The starting design is a 63-residue minibinder that rests two helices and an N-terminal loop against a GGDEF domain-containing protein from Aeromonas. Every structure and binding effect described here comes from computation, and none is an experimental result.

Target: MTGLVKHGSIKYAALIEFDRMRRSGEHFFIAMIDLNHFKSVNDSYGHAIGDVVIGTIATLLRKRLRRSDKAGRYGGEEFMVVLPKCSAMDAKLLIESILGSFRDIHFSAGQQSFSCTFSTGIACSSTGYADADMMMNASDQRLYKAKRSGRNRVCVNIEGE

Starting binder: EFVFVFSEETLKALARFFVANGDPLSELMLAYLEDMPPDKRKRFLELFKKYREERRRRRRRRR

In silico complex, binder last:
Amino acid sequence: MTGLVKHGSIKYAALIEFDRMRRSGEHFFIAMIDLNHFKSVNDSYGHAIGDVVIGTIATLLRKRLRRSDKAGRYGGEEFMVVLPKCSAMDAKLLIESILGSFRDIHFSAGQQSFSCTFSTGIACSSTGYADADMMMNASDQRLYKAKRSGRNRVCVNIEGE
Amino acid sequence: EFVFVFSEETLKALARFFVANGDPLSELMLAYLEDMPPDKRKRFLELFKKYREERRRRRRRRR
Repeated sequence: MTGLVKHGSIKYAALIEFDRMRRSGEHFFIAMIDLNHFKSVNDSYGHAIGDVVIGTIATLLRKRLRRSDKAGRYGGEEFMVVLPKCSAMDAKLLIESILGSFRDIHFSAGQQSFSCTFSTGIACSSTGYADADMMMNASDQRLYKAKRSGRNRVCVNIEGE
Repeated sequence: EFVFVFSEETLKALARFFVANGDPLSELMLAYLEDMPPDKRKRFLELFKKYREERRRRRRRRR
């Protein structure tokens, strides 16, 4: 259980916020989050333990995000967050705070203990994307950069750093 | 809005996770409970109490 919206609902939330940004001029952010090495967690400890990991990040997102923020499971191990009305610094610090809390958690699997991290790419609407799909793609490209740069980090657009 | 189905296996894993981590994760546990349907919450609490007692009994036997 995640307490988050489904993939289609979170994509729709991004489309709505993009349209709102076009009308208002108030910029927003999309963060694309991916759990590092999640297949290895499932392979090593089974799907029940993997579900605990998924539920934990979902619960942290729900607890740390404002009511105006939206988050949803975008794929099997991917989450998308839509952050209206914040600065690039605030968006980065929020996600980094969640990452810090998440990586400090010790998950239990029998006599073993392990920790997890995630990688994140953030896109700002102020960069000037043609549509929400292009903005989501940009967040995914930054996520890829975060993974290639060593994982366990947040990669953000230069705009608003 | 979004409803997640907690399998028995997942509830067991979750209960063991919170027993192992104790008080530092108490707020996270409460947030999880808020997301659970009532029947799953009741089942989780049964498992949590059971596993916590098992852990306490094991610690006593070590001495």

The binder lies mainly along the target helix running from H47 to K63. On its first helix, T10 hydrogen-bonds to target D51, A13 meets target A48, and L14 meets target V52. F17 lies against target V52, I105 and F107, while N21 hydrogen-bonds to the backbone of target H106. On its second helix, L28 contacts target T59 and L60, Y32 covers target G55, T56 and T59, and A31 and D35 make polar contacts with target R62.

Each candidate carries one or more swaps in the binder and is compared with the baseline, the best design up to that point.

## Candidate 1: E1Y/A13M/L14A

Binder E1 grazes target V5, while A13 and L14 rest on target A48 and V52. Swapping all three is predicted to be very harmful, and no reliable binding arrangement emerges. Methionine may crowd a spot that alanine fits, and shortening L14 may uncover the nonpolar valine, but these effects cannot be separated.

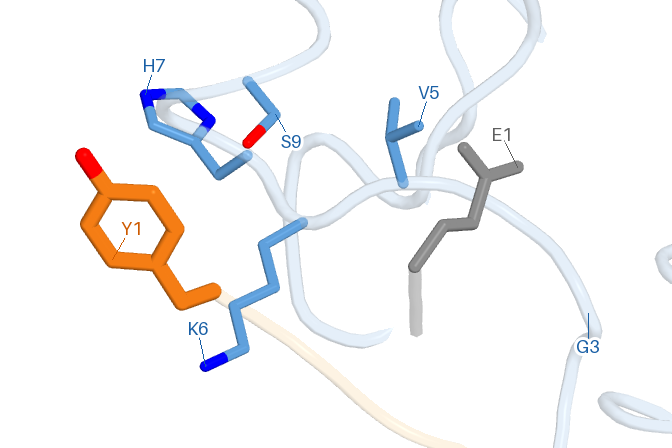
E1Y overlaid on the baseline pose near target V5, K6 and H7, with the old side chain gray, the new one orange and target residues blue. These views use one predicted model apiece and draw its polar contacts as dashes; the text follows the consensus of the predictions, so the two can differ.

## Candidate 2: F4E

F4, in the binder's N-terminal loop, has no consistent contact with the target. Even so, the glutamate version ranks far lower and cannot be placed with confidence. The contacts do not explain this, though the position may need a nonpolar group to settle the loop.

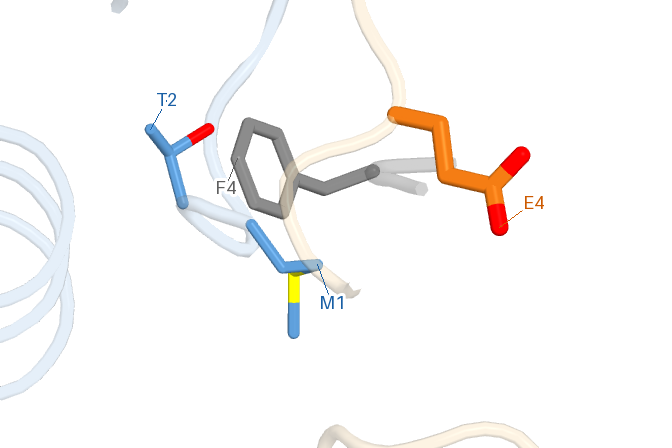
F4E overlaid on the baseline pose beside target M1 and T2.

## Candidate 3: F17I

Binder F17 spans a hydrophobic patch formed by target V52, I105 and F107. Isoleucine here is predicted to be harmful, and the complex loses its well-defined pose. A shorter, branched aliphatic side chain probably cannot bridge the target's helix and neighboring segment as the broad ring does.

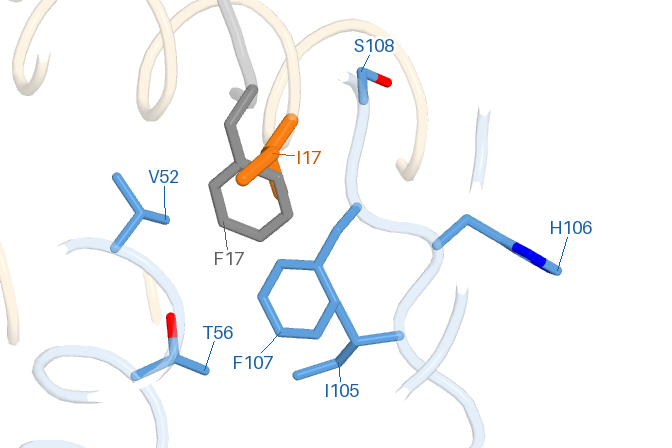
F17I with target V52, I105 and F107.

## Candidate 4: F2M

Binder F2 leans on target L4. The swap to methionine is predicted to be harmless, ranking about level with the baseline, and is not kept. M2 contacts target G72 instead, which suggests that this flexible end can trade one resting place for another at little cost.

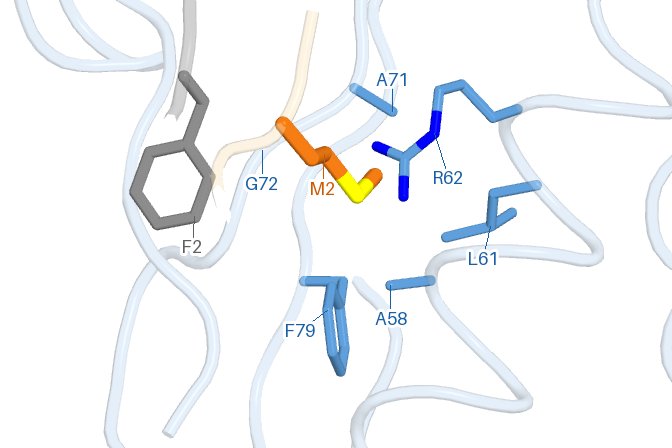
F2M near target L61, A71 and G72, with the old binder overlaid on the new pose.

## Candidate 5: F6W

Binder F6 makes no lasting contact with the target. With tryptophan in its place the design ranks higher and becomes the baseline. W6 reaches target T2, and binder A31 picks up a contact with target K63. The larger ring may help by adding contact surface near the target's N-terminus.

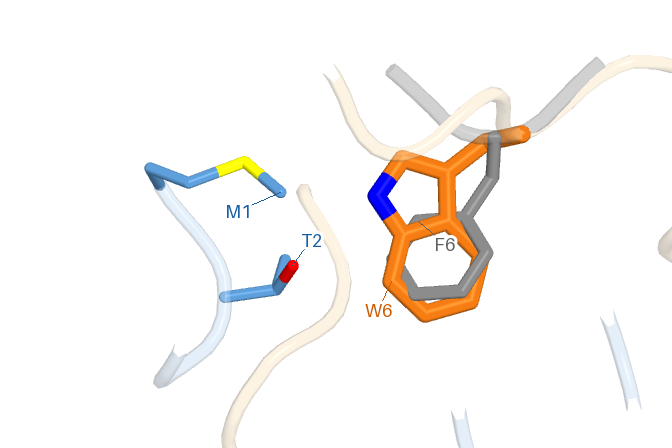
F6W beside target M1 and T2.

## Candidate 6: E9A/Y32M/L33A/D35L

Binder E9 only brushes target A48, and L33 has no regular partner on the target. Y32 lies over target G55 and T56, hydrogen-bonding to T56 and the nearby backbone. D35 touches target T2 and forms a salt bridge with target R62.

Together, the swaps are predicted to be very harmful. M32 covers target G55, T56 and T59, and L35 meets target A58, T59 and R62, while neither alanine engages the target. The binder shifts, and its F17 and L25 lose target I105 as N21 loses its bond to target H106. That loosening may matter, but it cannot be assigned to one swap.

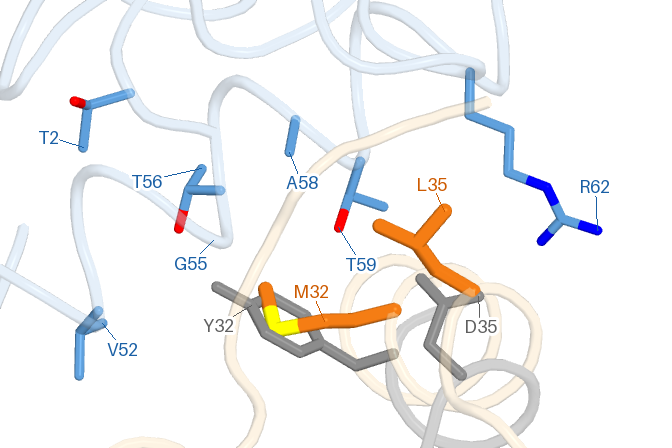
Y32M and D35L along target G55, T56, T59 and R62.

## Candidate 7: F2W/L25F/M36S

In this baseline, binder F2 contacts target R73, L25 sits against target I105, and M36 has no stable target contact. The candidate ranks far lower, with no trustworthy pose. The two enlarged side chains may fit poorly, or serine may remove internal support that methionine supplied.

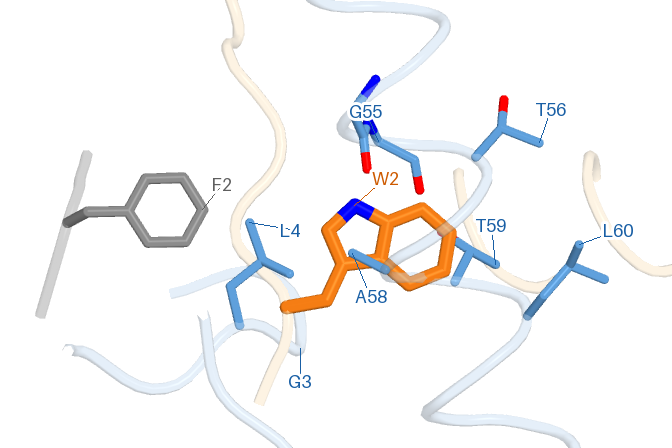
F2W overlaid on the baseline pose near target L4, I54 and A58.

## Candidate 8: F4L/W6F/Y32M

Binder F4 now lies against target M1, D51 and G55, and W6 against target T2. Y32 still covers target G55 and T56 with its ring and hydrogen bonds. This combination is predicted to be helpful and becomes the baseline, returning position 6 to phenylalanine.

L4 contacts target D51 and I54, F6 has no persistent partner, and M32 rests on target G55 and T59. Glycine leaves room on a helix face, and a flexible methionine may fill it well. The tyrosine's hydrogen bonds appear dispensable here, although no single swap can claim the gain.

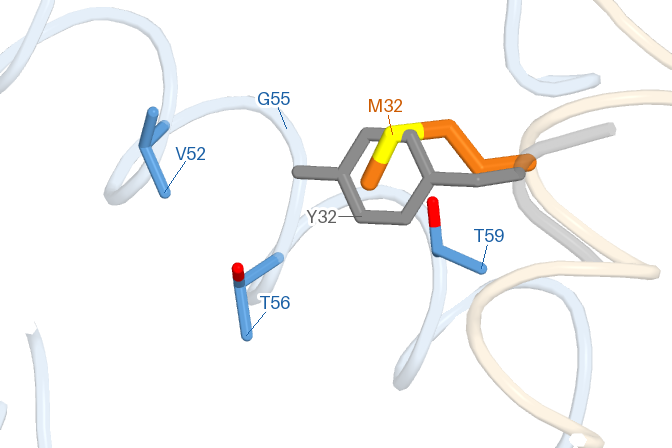
Y32M with target V52, G55, T56 and T59.

## Candidate 9: L4K/E9Q/N21S/A31P

Binder L4 contacts target D51 and I54, E9 skims target A48, and N21 bonds to the backbone of target H106. A31 touches target K63 and hydrogen-bonds through its backbone to target R62. These swaps rank far lower and leave the pose unresolved. Proline is a plausible cause because it disrupts helical hydrogen bonding, and lysine also brings charge to a packing position.

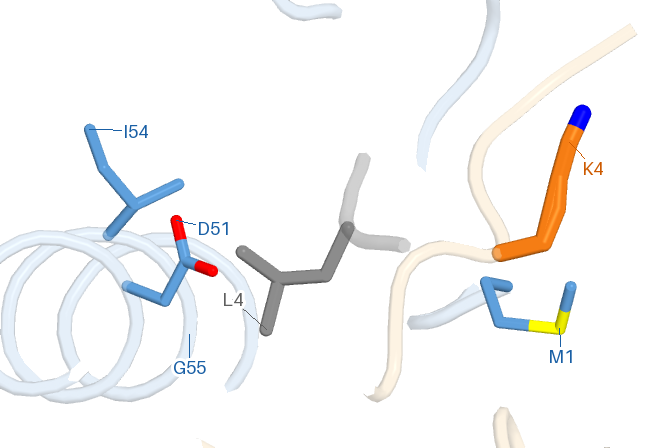
L4K overlaid on the baseline pose near target D51, I54 and G55.

## Candidate 10: F2W/F6M/E9M/F17L

Binder F2 and E9 lightly touch target K6 and A48, respectively, and F6 has no firm contact. F17 occupies the target's V52, I105 and F107 patch. The predicted effect is very harmful, with no dependable placement. Losing the ring at position 17 is a likely contributor, given candidate 3, but the other swaps may add to it.

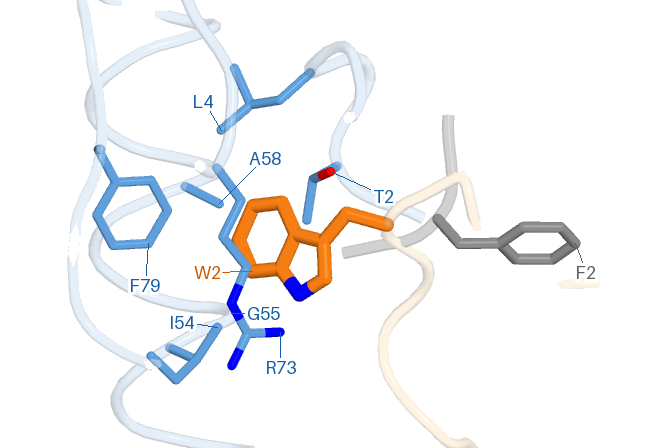
F2W near target L4, I54, R73 and F79.

## Candidate 11: E1D/L4H/E27L/L28V

Binder E1 brushes target L4 and K6, and E27 brushes target K63. Binder L4 sits on target D51 and I54, and L28 on target T59 and L60. The candidate falls far lower in the ranking and yields no convincing complex. Valine is shorter than leucine and less suited to a helix, while histidine is more polar, so either leucine's packing could suffer.

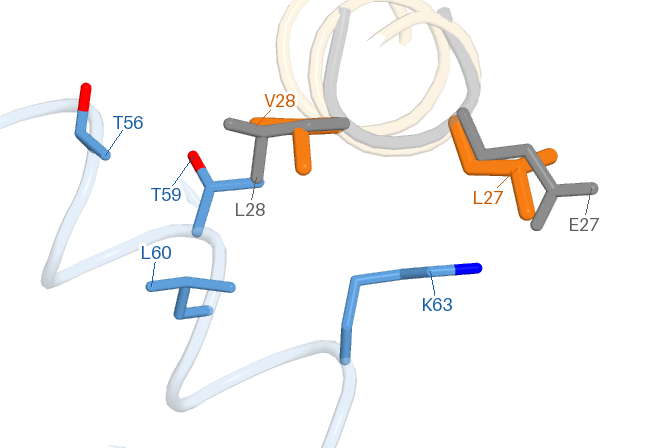
L28V and E27L overlaid on the baseline pose near target T59, L60 and K63.

## Candidate 12: F17L/E27R/L28M/M36F

Binder F17 and L28 cover the target's V52/I105/F107 and T59/L60 patches. E27 is just within reach of target K63, and M36 has no regular target partner. This set is predicted to be very harmful, and its pose is uncertain. The missing ring at position 17 is again suspect, and arginine might also be repelled by the target lysine.

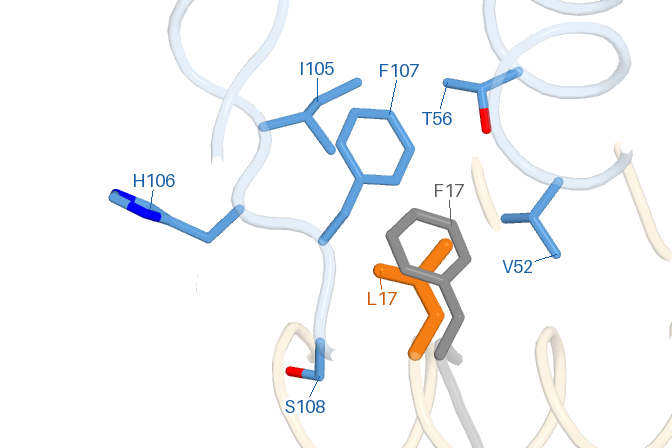
F17L with target V52, I105 and F107.

## Candidate 13: L33A

L33 belongs to the binder's second helix and makes no sustained contact with the target. Alanine at this position ranks far lower. A33 makes no such contact either, but binder L25 loses target I105. The leucine probably supports the binder's own fold, positioning other residues for binding. This swap may therefore account for much of the loss in candidate 6.

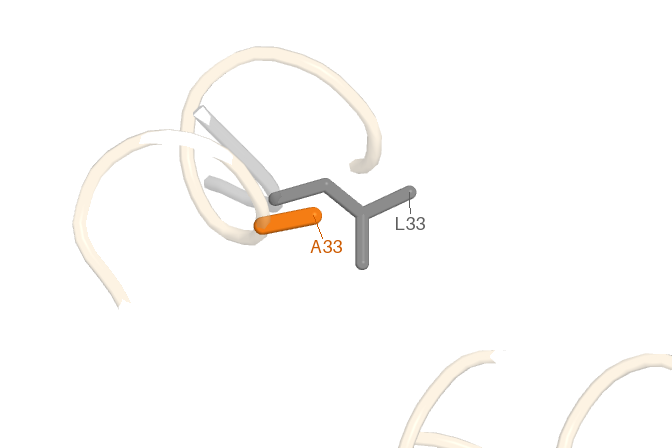
L33A, with no target residue close enough to be drawn.

## Candidate 14: F2A/L4W/N21E

Binder F2 grazes target K6, L4 meets target D51 and I54, and N21 bonds to the backbone of target H106. Changing them together is predicted to be very harmful, and no clear pose results. Tryptophan may be too bulky against the target helix, and alanine strips nonpolar surface from the loop, though neither is tested alone.

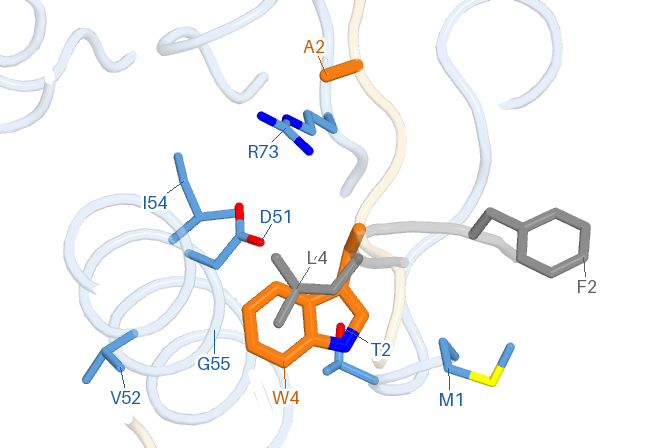
F2A and L4W overlaid on the baseline pose near target D51, I54 and R73.

## Candidate 15: L4M/E9D/P37V

Binder L4 lies on target D51 and I54, E9 skims target A48, and P37 touches target M1. Although the first two swaps are conservative, the candidate ranks far lower. M4 moves to target G55, A58 and T59, D9 still skims target A48, V37 loses the target, and binder F2 gains target A71. These contacts hardly explain so large a drop. Aspartate's weaker helix preference or the loss of proline's rigidity may contribute.

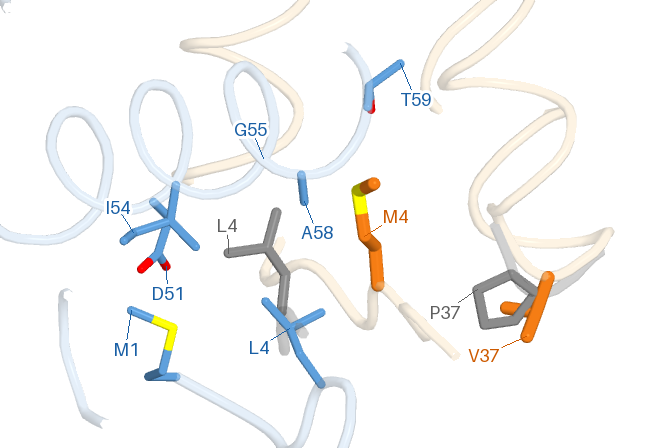
L4M and P37V near target M1, G55, A58 and T59.

## Candidate 16: F6W/T10S/E27D

Binder F6 lacks a consistent partner, T10 touches and hydrogen-bonds to target D51, and E27 brushes target K63. The trio is predicted to be very harmful. S10 and D27 preserve the old contacts, W6 now rests on target D51 and G55, and binder L25 loses target I105. Tryptophan occupies a different spot than in candidate 5, so its value may depend on the surrounding residues.

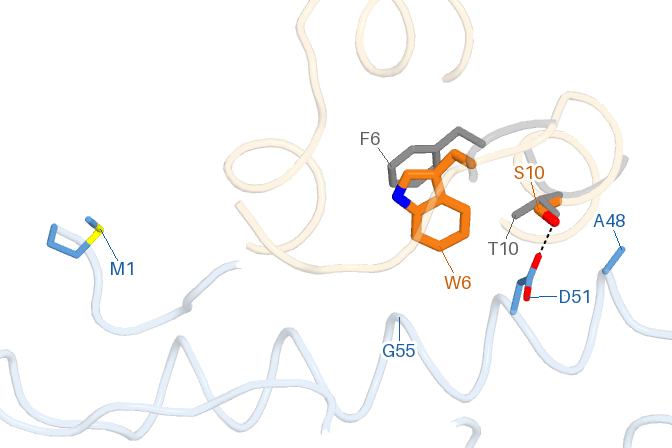
T10S and F6W near target A48, D51 and G55.

## Candidate 17: T10S/N21S/E27D/D35L

Binder T10 bonds to target D51, N21 bonds to the backbone of target H106, and E27 grazes target K63. D35 contacts target T2, bonds to the backbone of target G3 and forms a salt bridge with target R62. The candidate ranks higher, and all its swaps enter the baseline.

S10 keeps its hydrogen bond, D27 keeps its light touch, and S21 disengages. L35 lies against target T59 and R62, plausibly using the threonine's methyl group and the arginine's aliphatic stem. The pose shifts: binder A31 and E34 lose their polar links to target R62, and binder L4 leaves target D51, while F2 gains target L61, A71 and G72. Nonpolar packing appears to outweigh the lost bonds, though the credit belongs to the set. T10S/E27D is evidently tolerable here, casting more suspicion on W6 in candidate 16.

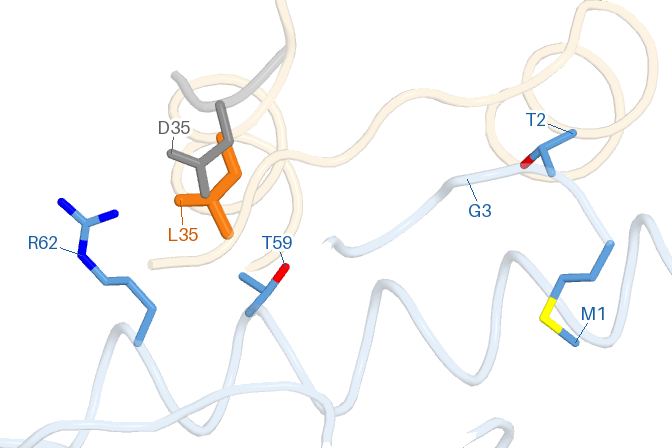
D35L with target T2, G3, T59 and R62.

## Candidate 18: F2N/L4F/A20N/A31I

Binder F2 now nestles among target V5, A58, L61, A71, G72 and F79. Binder L4 contacts target L4 and G55, A20 skims target S108, and A31 touches target K63. The swaps are predicted to be very harmful.

N2 merely brushes target K6, F4 meets target G55 and A58, N20 still skims target S108, and I31 spreads over target T59, R62 and K63. As the pose shifts, binder E1 and V3 gain contacts, while F6 loses target D51 and M32 loses target T56. Vacating the hydrophobic pocket at position 2 probably costs more than the new contacts repay.

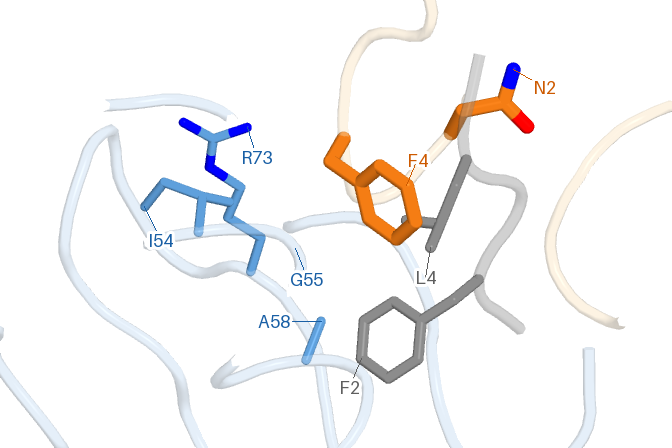
F2N and L4F near target I54, G55, A58 and R73, with the old binder overlaid on the new pose.

## The resulting design

Candidate 17 is the best overall. It carries F4L/T10S/N21S/E27D/Y32M/D35L, ranks far higher than the start and has a confidently predicted interface.

Final binder: EFVLVFSEESLKALARFFVASGDPLSDLMLAMLELMPPDKRKRFLELFKKYREERRRRRRRRR

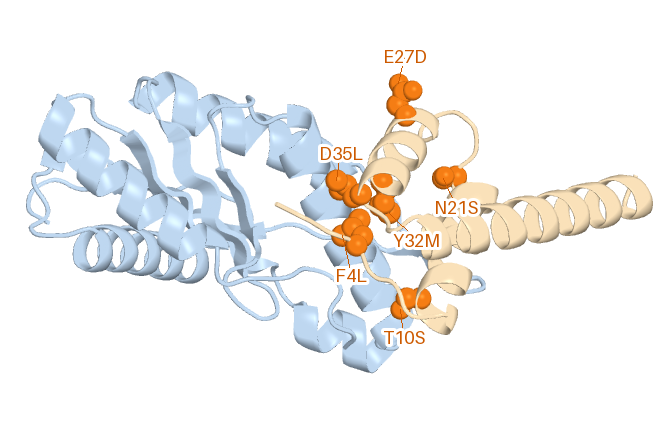
The final complex, with the target pale blue, the binder pale orange and side chains that differ from the start shown as orange spheres.

The predictions favor a largely nonpolar binder surface along the target helix, with a phenylalanine at each end. Binder F17 covers target V52, I105 and F107, and every candidate with an aliphatic replacement ranks lower. In the final pose, binder F2 fills the pocket around target L61, A71 and F79, although methionine is tolerated there in the starting design.

Between them, the favored binder has a small A13 at target A48, L14 on target V52, and L4 by target G55. Its L28, M32 and L35 gather around target T59, with L25 on target I105 and A31 by target K63. Most of these preferences rest on grouped swaps. A hydroxyl at binder position 10 bonds to target D51, and binder E1 pairs with target R62 and the backbone of target A71. The original polar contacts at binder positions 21, 32 and 35 appear replaceable.

The predictions argue against removing the ring at binder position 17, placing an acid at position 4, or trimming L33, which seems to support the interface from behind. More tentatively, they disfavor proline in the second helix, a polar residue at position 2, and tryptophan at position 6 once L4 and M32 are in place.